A glutamate partway along a helix sits at the heart of this site on GpW, a protein from Alphaproteobacteria. The binder facing it was a nanobody, numbered here sequentially along its chain rather than by an antibody scheme. Nothing was measured: all structures were modelled, and each effect came from comparing one predicted interface with another.

Target sequence: MASVTEMQQRLEALLEARDSGALTVRHGDKSVTYRSDSEMAAAIASLEDRISAAQGLRPSRIIYPRTSKGY

Starting nanobody: QVQLVESGGGLAQAGGSLRLSCAASGRTSRLPLSAWFRQPPGKEREFVAAGFRISGSTYYADSVKGRFTISRDNAKNTVYLQMNSLKPEDTAVYYCAADRRITNVYSGNYAYWGQGTQVTVSS

Structure prediction before any mutation:
């Protein structure tokens, strides 16, 4: 299980690579090459929620239950 | 660096609506965490809402849940706060905040801040 510190470092590396237009991200002695910006975005989204959860944060209401009809 | 510019503040009647915008610019302006804080007259700055850029997870202060909605347009690098059912108690300077790290969203420990926009709600 990756630590919060490790996940934050990976998030920073992804953001730096994405800002430079790179698809290859190096973290430690590992390297990952993504096929697209949207694949990198999916990895970022996962890290956003995993880091938040590891810090004990619970999102507020962010989706509507599918049994809700609106109103 | 990242620059945040709020807009959309102004005068509203109780029960009315306003939409605030926060446009981000500069190098590395595609930050994963964005938030809104507000400072009522004579009071400390308080948390309003936060959201994660890509996952879309959101967090709200209890006092605004169900009335305010944080959203974003990633193509425009702009974060919004839709404020409905406004009350006089919502009167404050509203600040946009952002960070490259996923911090405790409720704290004021954000790396980047806008200069604020005044919202005034009359009864």
């Amino acid at each position: 299980m990756a630590s919060v510190t490790e996940m934050q470092q990976r998030l920073e590396a992804l953001l730096e690579a994405r800002d430079s237009g790179a698809l290859t991200v190096r973290h430690g002695d590992k390297s990952v090459t993504y096929r697209s910006d949207s694949e990198m975005a999916a990895a970022i989204a996962s890290l956003e929620d995993r880091i938040s959860a590891a810090q004990g944060l619970r999102p507020s209401r962010i989706i509507y239950p599918r049994t809700s009809k609106g109103y | 660096q990242v620059q945040l510019v709020e807009s959309g503040g102004g005068l509203a009647q109780a029960g009315g609506s306003l939409r605030l915008s926060c446009a981000a610019s500069g190098r590395t302006s595609r930050l994963p965490l964005s938030a809104w804080f507000r400072q009522p007259p004579g009071k400390e700055r308080e948390f309003v809402a936060a959201g994660f850029r890509i996952s879309g997870s959101t967090y709200y202060a209890d006092s605004v849940k169900g009335r305010f909605t944080i959203s974003r347009d990633n193509a425009k690098n702009t974060v919004y706060l839709q404020m409905n059912s406004l009350k006089p108690e919502d009167t404050a300077v509203y600040y946009c905040a952002a960070d490259r790290r996923i911090t405790n969203v409720y704290s004021g420990n954000y790396a980047y801040w806008g200069q604020g926009t005044q919202v005034t709600v009359s009864s």

That glutamate, Glu48, touched all three binding loops, CDR1, CDR2 and CDR3. Each design was built on the current lead, initially the starting nanobody, and judged against it.

The first design combined F52G in CDR2 with I102E in CDR3. Phe52 had rested against the target's Glu48 and Ser52, while Ile102 lay among target residues Leu11, Glu48, Ile51 and Ser52, its backbone hydrogen bonded to Gln8 and Gln55. The predicted effect was strongly negative, with no reliable binding arrangement. Losing a ring and putting an acid beside Glu48 could each have contributed.

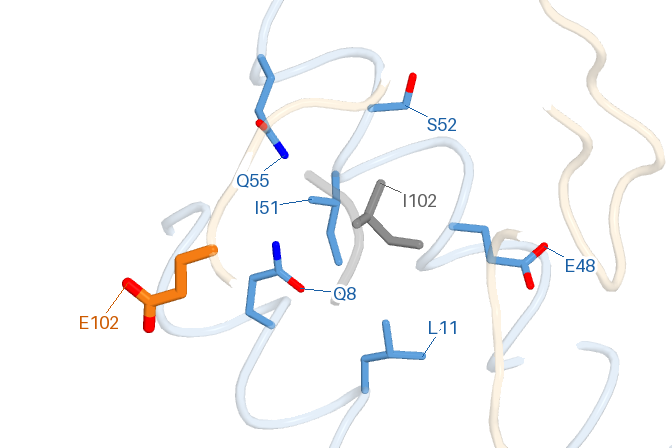
I102E overlaid on the earlier pose near target Leu11, Glu48 and Ile51, with the old side chain gray, the new one orange and target residues blue. In every panel, a dashed line is a polar contact in that particular model; the description keeps to bonds found in a majority of the models.

S57G and R100T removed, respectively, a CDR2 hydroxyl bonded to the target's Asp49 and a CDR3 charge paired with its Glu16. The pair had a negative predicted effect and left the docking uncertain, perhaps because two links to target acids disappeared together.

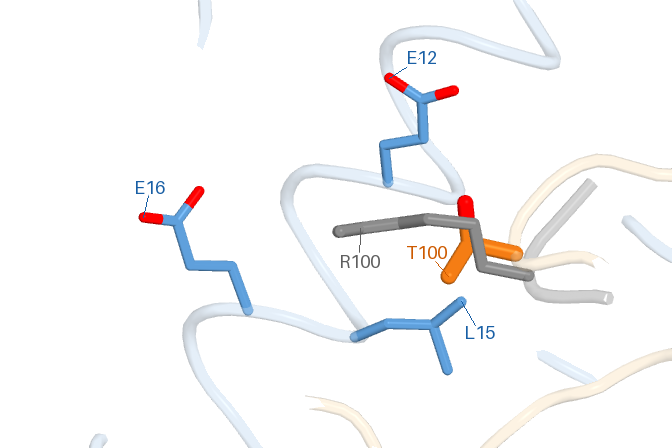
R100T near target Glu12, Leu15 and Glu16.

F52R and Y59R replaced two CDR2 rings. Phe52 had contacted the target's helix, and Tyr59 had hydrogen bonded to target Ser52 while lying along the Leu57, Arg58 and Pro59 loop. The prediction was negative, and the complex could not be placed with confidence. Flexible, charged chains may have been poor substitutes for flat aromatic surfaces.

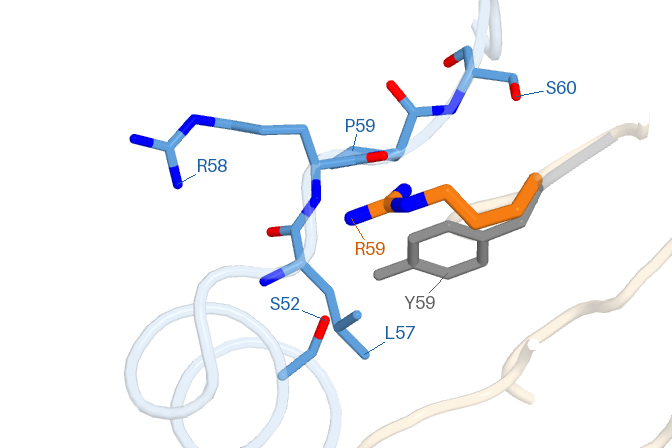
Y59R overlaid on the earlier pose, with target Ser52, Leu57, Arg58 and Pro59.

R100D alone reversed the charge that had formed a salt bridge with the target's Glu16. Its predicted effect was strongly negative. No dependable pose emerged, probably because an acid now faced an acidic stretch of helix.

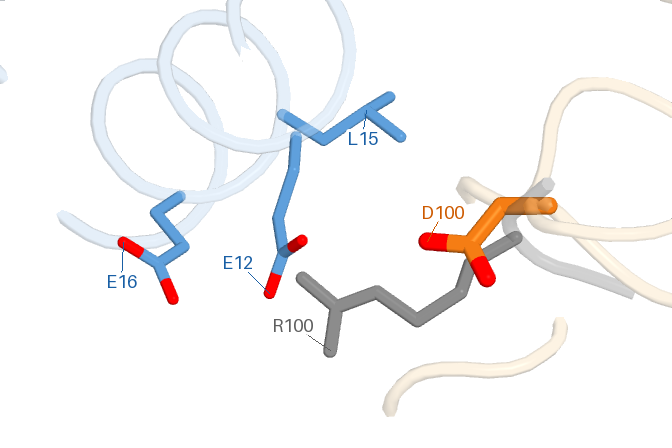
R100D overlaid on the earlier pose, with target Glu12, Leu15 and Glu16.

R53Y exchanged a CDR2 arginine that sat near another positive charge, the target's Arg18. The predicted effect was neutral, so the current lead stayed. Tyr53 hydrogen bonded to Arg18, but turning an apparent repulsion into a bond brought no net gain.

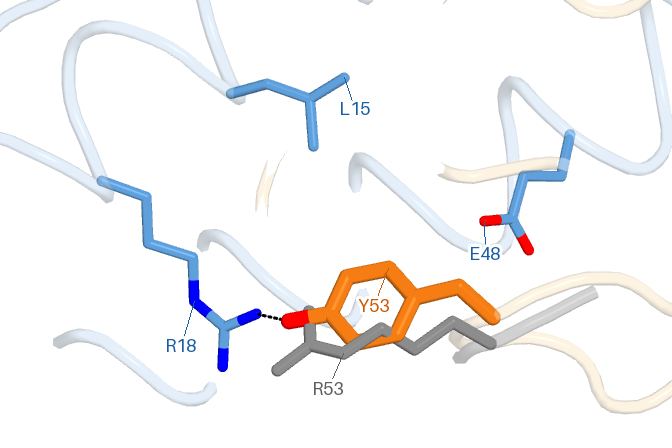
R53Y with target Leu15, Arg18 and Glu48.

R30K altered a CDR1 arginine that only grazed the target's Leu15, Arg18 and Asp19. The predicted effect was positive, and this design became the current lead. Lys30 settled against Asp19 and the pose shifted, so the benefit may have come from repositioning as much as from that contact.

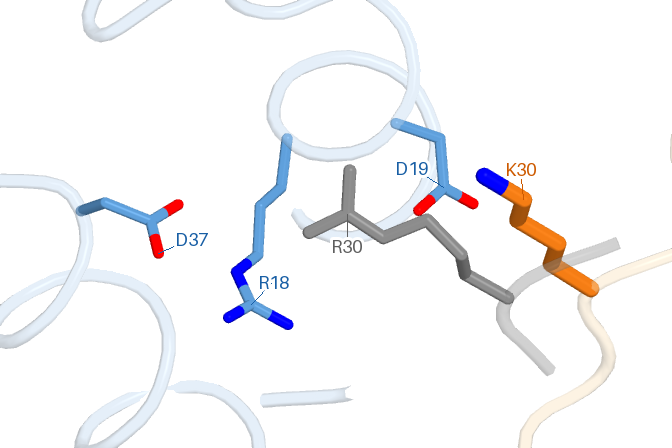
R30K with target Arg18, Asp19 and Asp37.

T58E changed a CDR2 residue whose backbone bonded to that of the target's Ser60. The effect was predicted to be neutral, and the replacement was dropped. Glu58 kept that bond and added a backbone bond and salt bridge to target Arg61. Exposed ion pairs often repay little more than the cost of displacing water, which may have applied here.

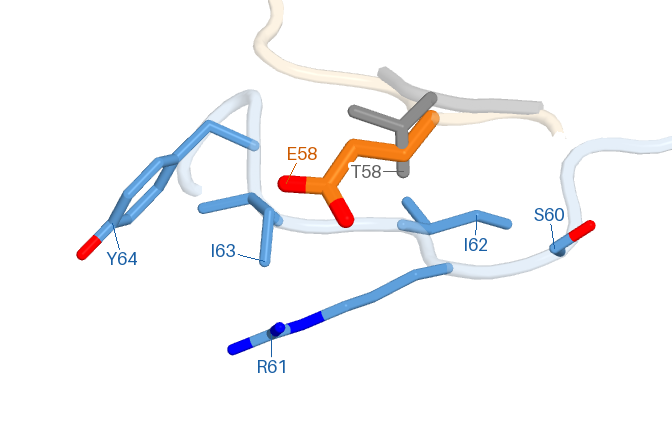
T58E with target Ser60, Arg61 and Ile62.

P32Y and S34I in CDR1 came together with F52G. Pro32 had touched the target's Leu11 and Leu15, Ser34 had no consistent partner, and Phe52 had met target Glu48 and Ser52. A strongly negative predicted effect followed, without a trustworthy pose. Both designs containing Gly52 had fared badly, though neither isolated it.

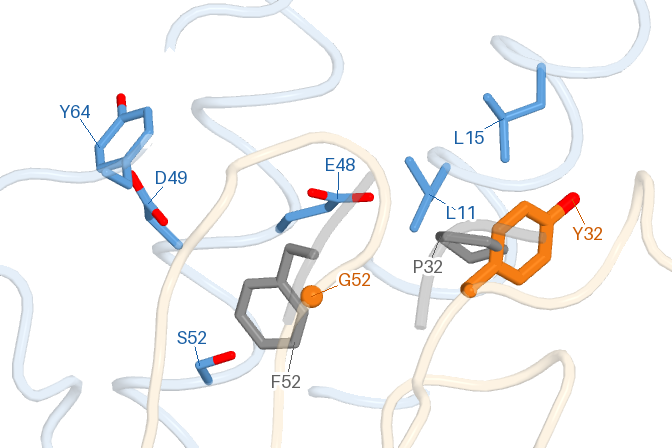
P32Y and F52G with target Leu11, Leu15, Glu48 and Ser52.

Another design joined S34D to the CDR2 replacements S55Q and G56K. Ser34 had no steady contact and Gly56 merely brushed the target's Ile63 and Tyr64, but Ser55 sat against target Ala45 and hydrogen bonded to Glu48 and Asp49. The predicted effect was strongly negative and the docking unresolved. Larger side chains may have crowded this close approach to the helix.

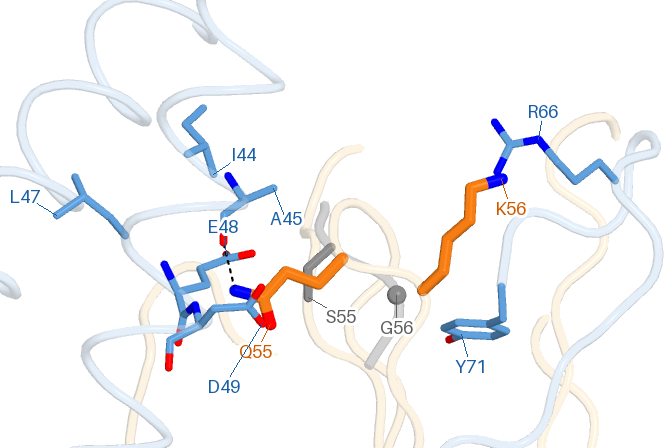
S55Q and G56K with target Ala45, Glu48 and Asp49.

F52D, I54S and N104Q spanned CDR2 and CDR3. Phe52 had leaned on the target's Glu48 and Ser52, Ile54 had covered its Ala41, Ile44, Ala45 and Glu48, and the Asn104 backbone had bonded to its Gln55. Here the prediction was strongly negative, with no clear pose. Lost nonpolar surface and an acid near Glu48 were both plausible causes.

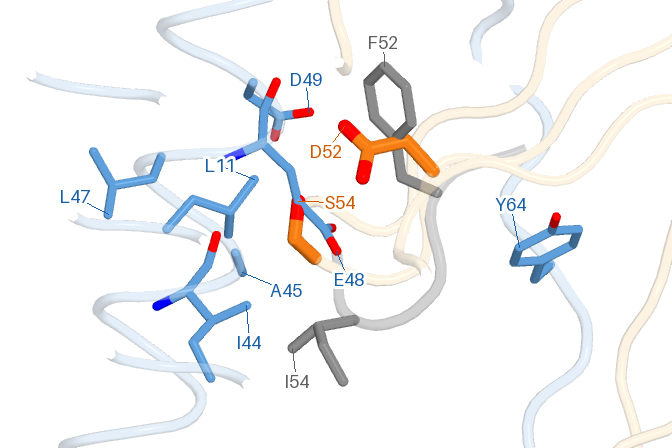
I54S and F52D overlaid on the earlier pose, with target Ile44, Ala45 and Glu48.

S55K and T103Q replaced the serine bonded to the target's Glu48 and Asp49, along with a CDR3 threonine that skimmed its Gln55 and Leu57. The predicted effect was strongly negative, and no convincing complex formed. Although lysine complements acids in charge, position 55 may have needed a short side chain.

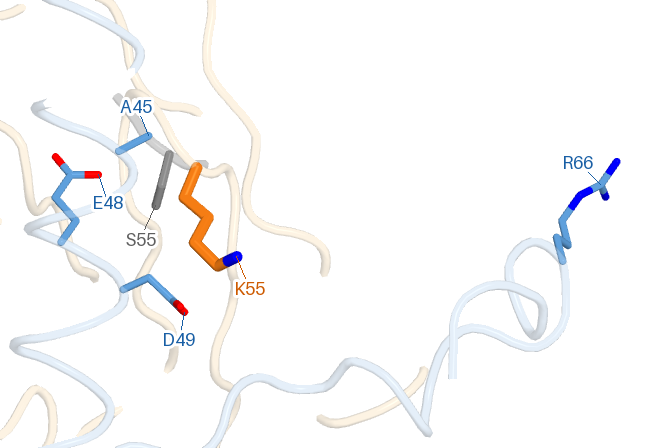
S55K with target Ala45, Glu48 and Asp49.

P32K and I54Y changed the proline against the target's Leu11 and Leu15 and the isoleucine over its Ala41 to Glu48 patch. Together they had a negative predicted effect. Lys32 kept both leucine contacts and paired with target Glu12, but Tyr54 reached target Leu15 while giving up Ala41 and Ala45, and the binder's Ile102 lost Leu11. The new salt bridge apparently did not offset the disturbed packing.

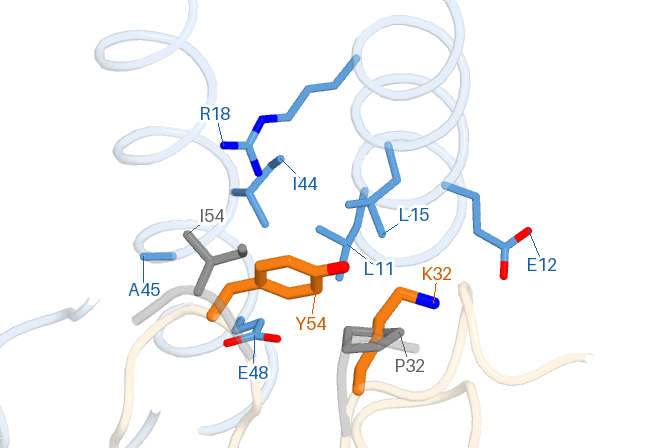
I54Y and P32K with target Leu11, Glu12, Leu15, Ile44 and Glu48.

R53K, T58A and N104T were tried together. In the current lead, Arg53 lay near the target's Arg18 and paired with its Asp19, while the backbones of Thr58 and Asn104 bonded to target Ser60 and Gln55. The predicted effect was negative, with an uncertain pose. The contacts did not reveal which replacement was responsible.

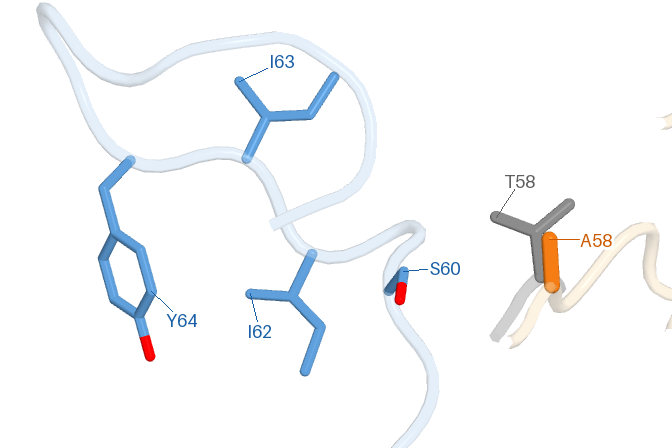
T58A with target Ser60, Ile62, Ile63 and Tyr64.

G56W and Y59Q enlarged the glycine skirting the target's Ile63 and Tyr64 and removed the ring that joined its Ser52 to the Leu57 to Pro59 loop. The effect came out strongly negative in the prediction, and no pose was well supported. Tryptophan may have strained CDR2, and glutamine offered less surface than tyrosine.

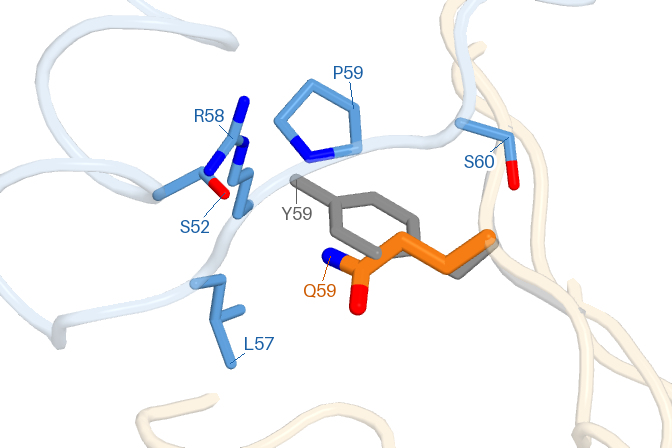
Y59Q overlaid on the earlier pose, with target Ser52, Leu57, Arg58 and Pro59.

I54Y was next paired with S57R. Ile54 had covered the target's Ala41, Ile44, Ala45 and Glu48, and Ser57 had bonded to its Asp49. The predicted effect was positive, and both replacements joined Lys30 in the current lead. This time Tyr54 kept the whole patch, adding a hydrogen bond to target Arg18 and a backbone bond to Arg66, while Arg57 formed a salt bridge with Asp49. The binder's Arg100 gained target Leu15 and Asp19, its Arg53 moved clear of Arg18, and its Tyr59 lost the bond to Ser52. Tyrosine's value at position 54 seemed to depend on the accompanying replacement.

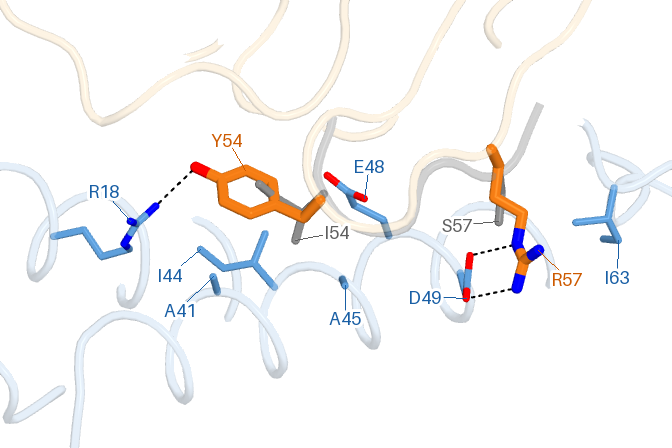
I54Y and S57R with target Arg18, Ile44, Ala45, Glu48 and Asp49.

K30R and R57S restored two starting residues, alongside T58I. By then Lys30 scarcely reached the target's Leu15, Arg57 was paired with its Asp49, and Thr58 only brushed its Ser60 and Tyr64. The combination had a positive predicted effect and became the current lead. Ser57 bonded to Asp49 and touched target Pro59, Ile58 regained the backbone link to Ser60, and the binder's Tyr59 and Tyr60 bonded again to target Ser52 and Ser60, respectively. Reseating this strand probably outweighed the placement of Arg30 near target Arg18, though no single replacement could be credited.

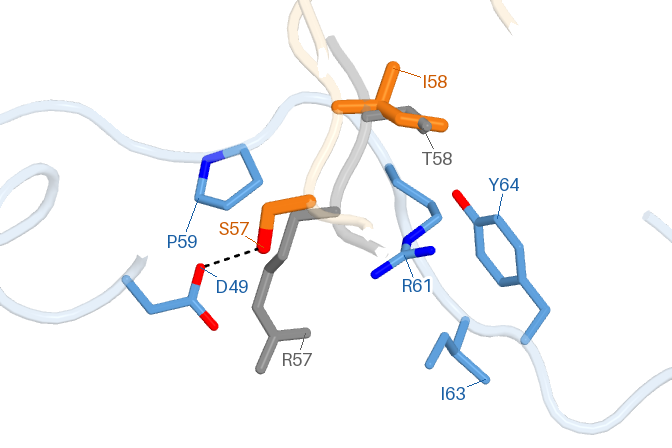
R57S and T58I with target Asp49, Pro59, Arg61 and Tyr64.

Y59T and R100N replaced the tyrosine spanning the target's Ser52 and adjoining loop, and the arginine now lying against its Leu15 and bridging Glu12 and Asp19. The predicted effect was strongly negative. Thr59 made no lasting contact and Asn100 only faint ones. The binder's Phe52 also lost target Ser52, and both backbone bonds to target Ser60 vanished, suggesting that the interface had loosened broadly.

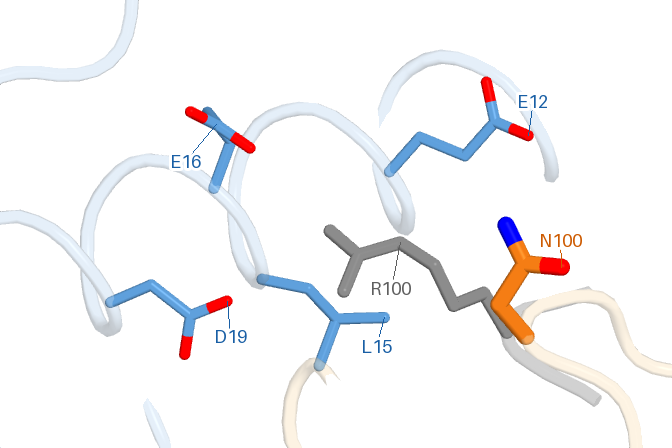
R100N with target Glu12, Leu15, Glu16 and Asp19.

R101L replaced a CDR3 arginine that made only marginal contact with the target's Gln8. For this design the predicted effect was strongly negative. Leu101 sat more closely against Gln8, and the binder's Arg30 gained a salt bridge to target Asp19, so the contacts did not explain the loss.

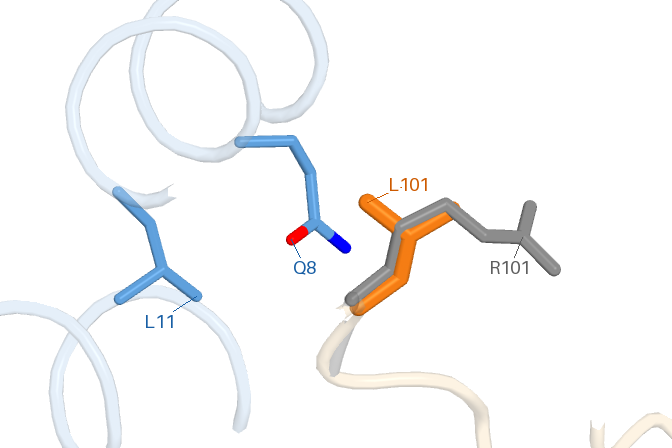
R101L with target Gln8 and Leu11.

The best design was therefore the one produced by K30R, R57S and T58I, which differed from the start only by I54Y and T58I. It was predicted to be far better than the starting nanobody, with moderate confidence in its interface.

Final nanobody: QVQLVESGGGLAQAGGSLRLSCAASGRTSRLPLSAWFRQPPGKEREFVAAGFRYSGSIYYADSVKGRFTISRDNAKNTVYLQMNSLKPEDTAVYYCAADRRITNVYSGNYAYWGQGTQVTVSS

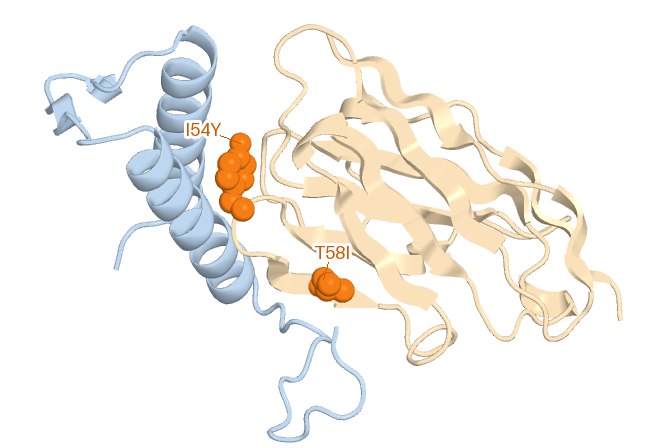
The final complex, with the target pale blue, the binder pale orange and the side chains that differ from the start as orange spheres.

The predictions favored a binder that surrounded the target's Glu48 with largely nonpolar side chains: Pro32, Phe52, Ile102 and Tyr54, whose hydroxyl could also reach target Arg18. They favored a small hydrogen bonding residue at binder position 55 for target Glu48 and Asp49, and a partner for Asp49 at position 57. Along the target's loop, the preferred arrangement combined the binder's Tyr59 ring with backbone bonds from Ile58 and Tyr60 to Ser60. Binder position 100 called for a positive charge facing the target's Glu12, Glu16 and Asp19, and Arg101 was worth keeping despite its slight contact.

The clearest replacements to avoid were aspartate at binder position 100 and leucine at 101. Designs that removed the rings at 52 or 59, or enlarged 55 or 56, were also disfavored, though always with other replacements present. An extra salt bridge or hydrogen bond was no assurance of better predicted binding.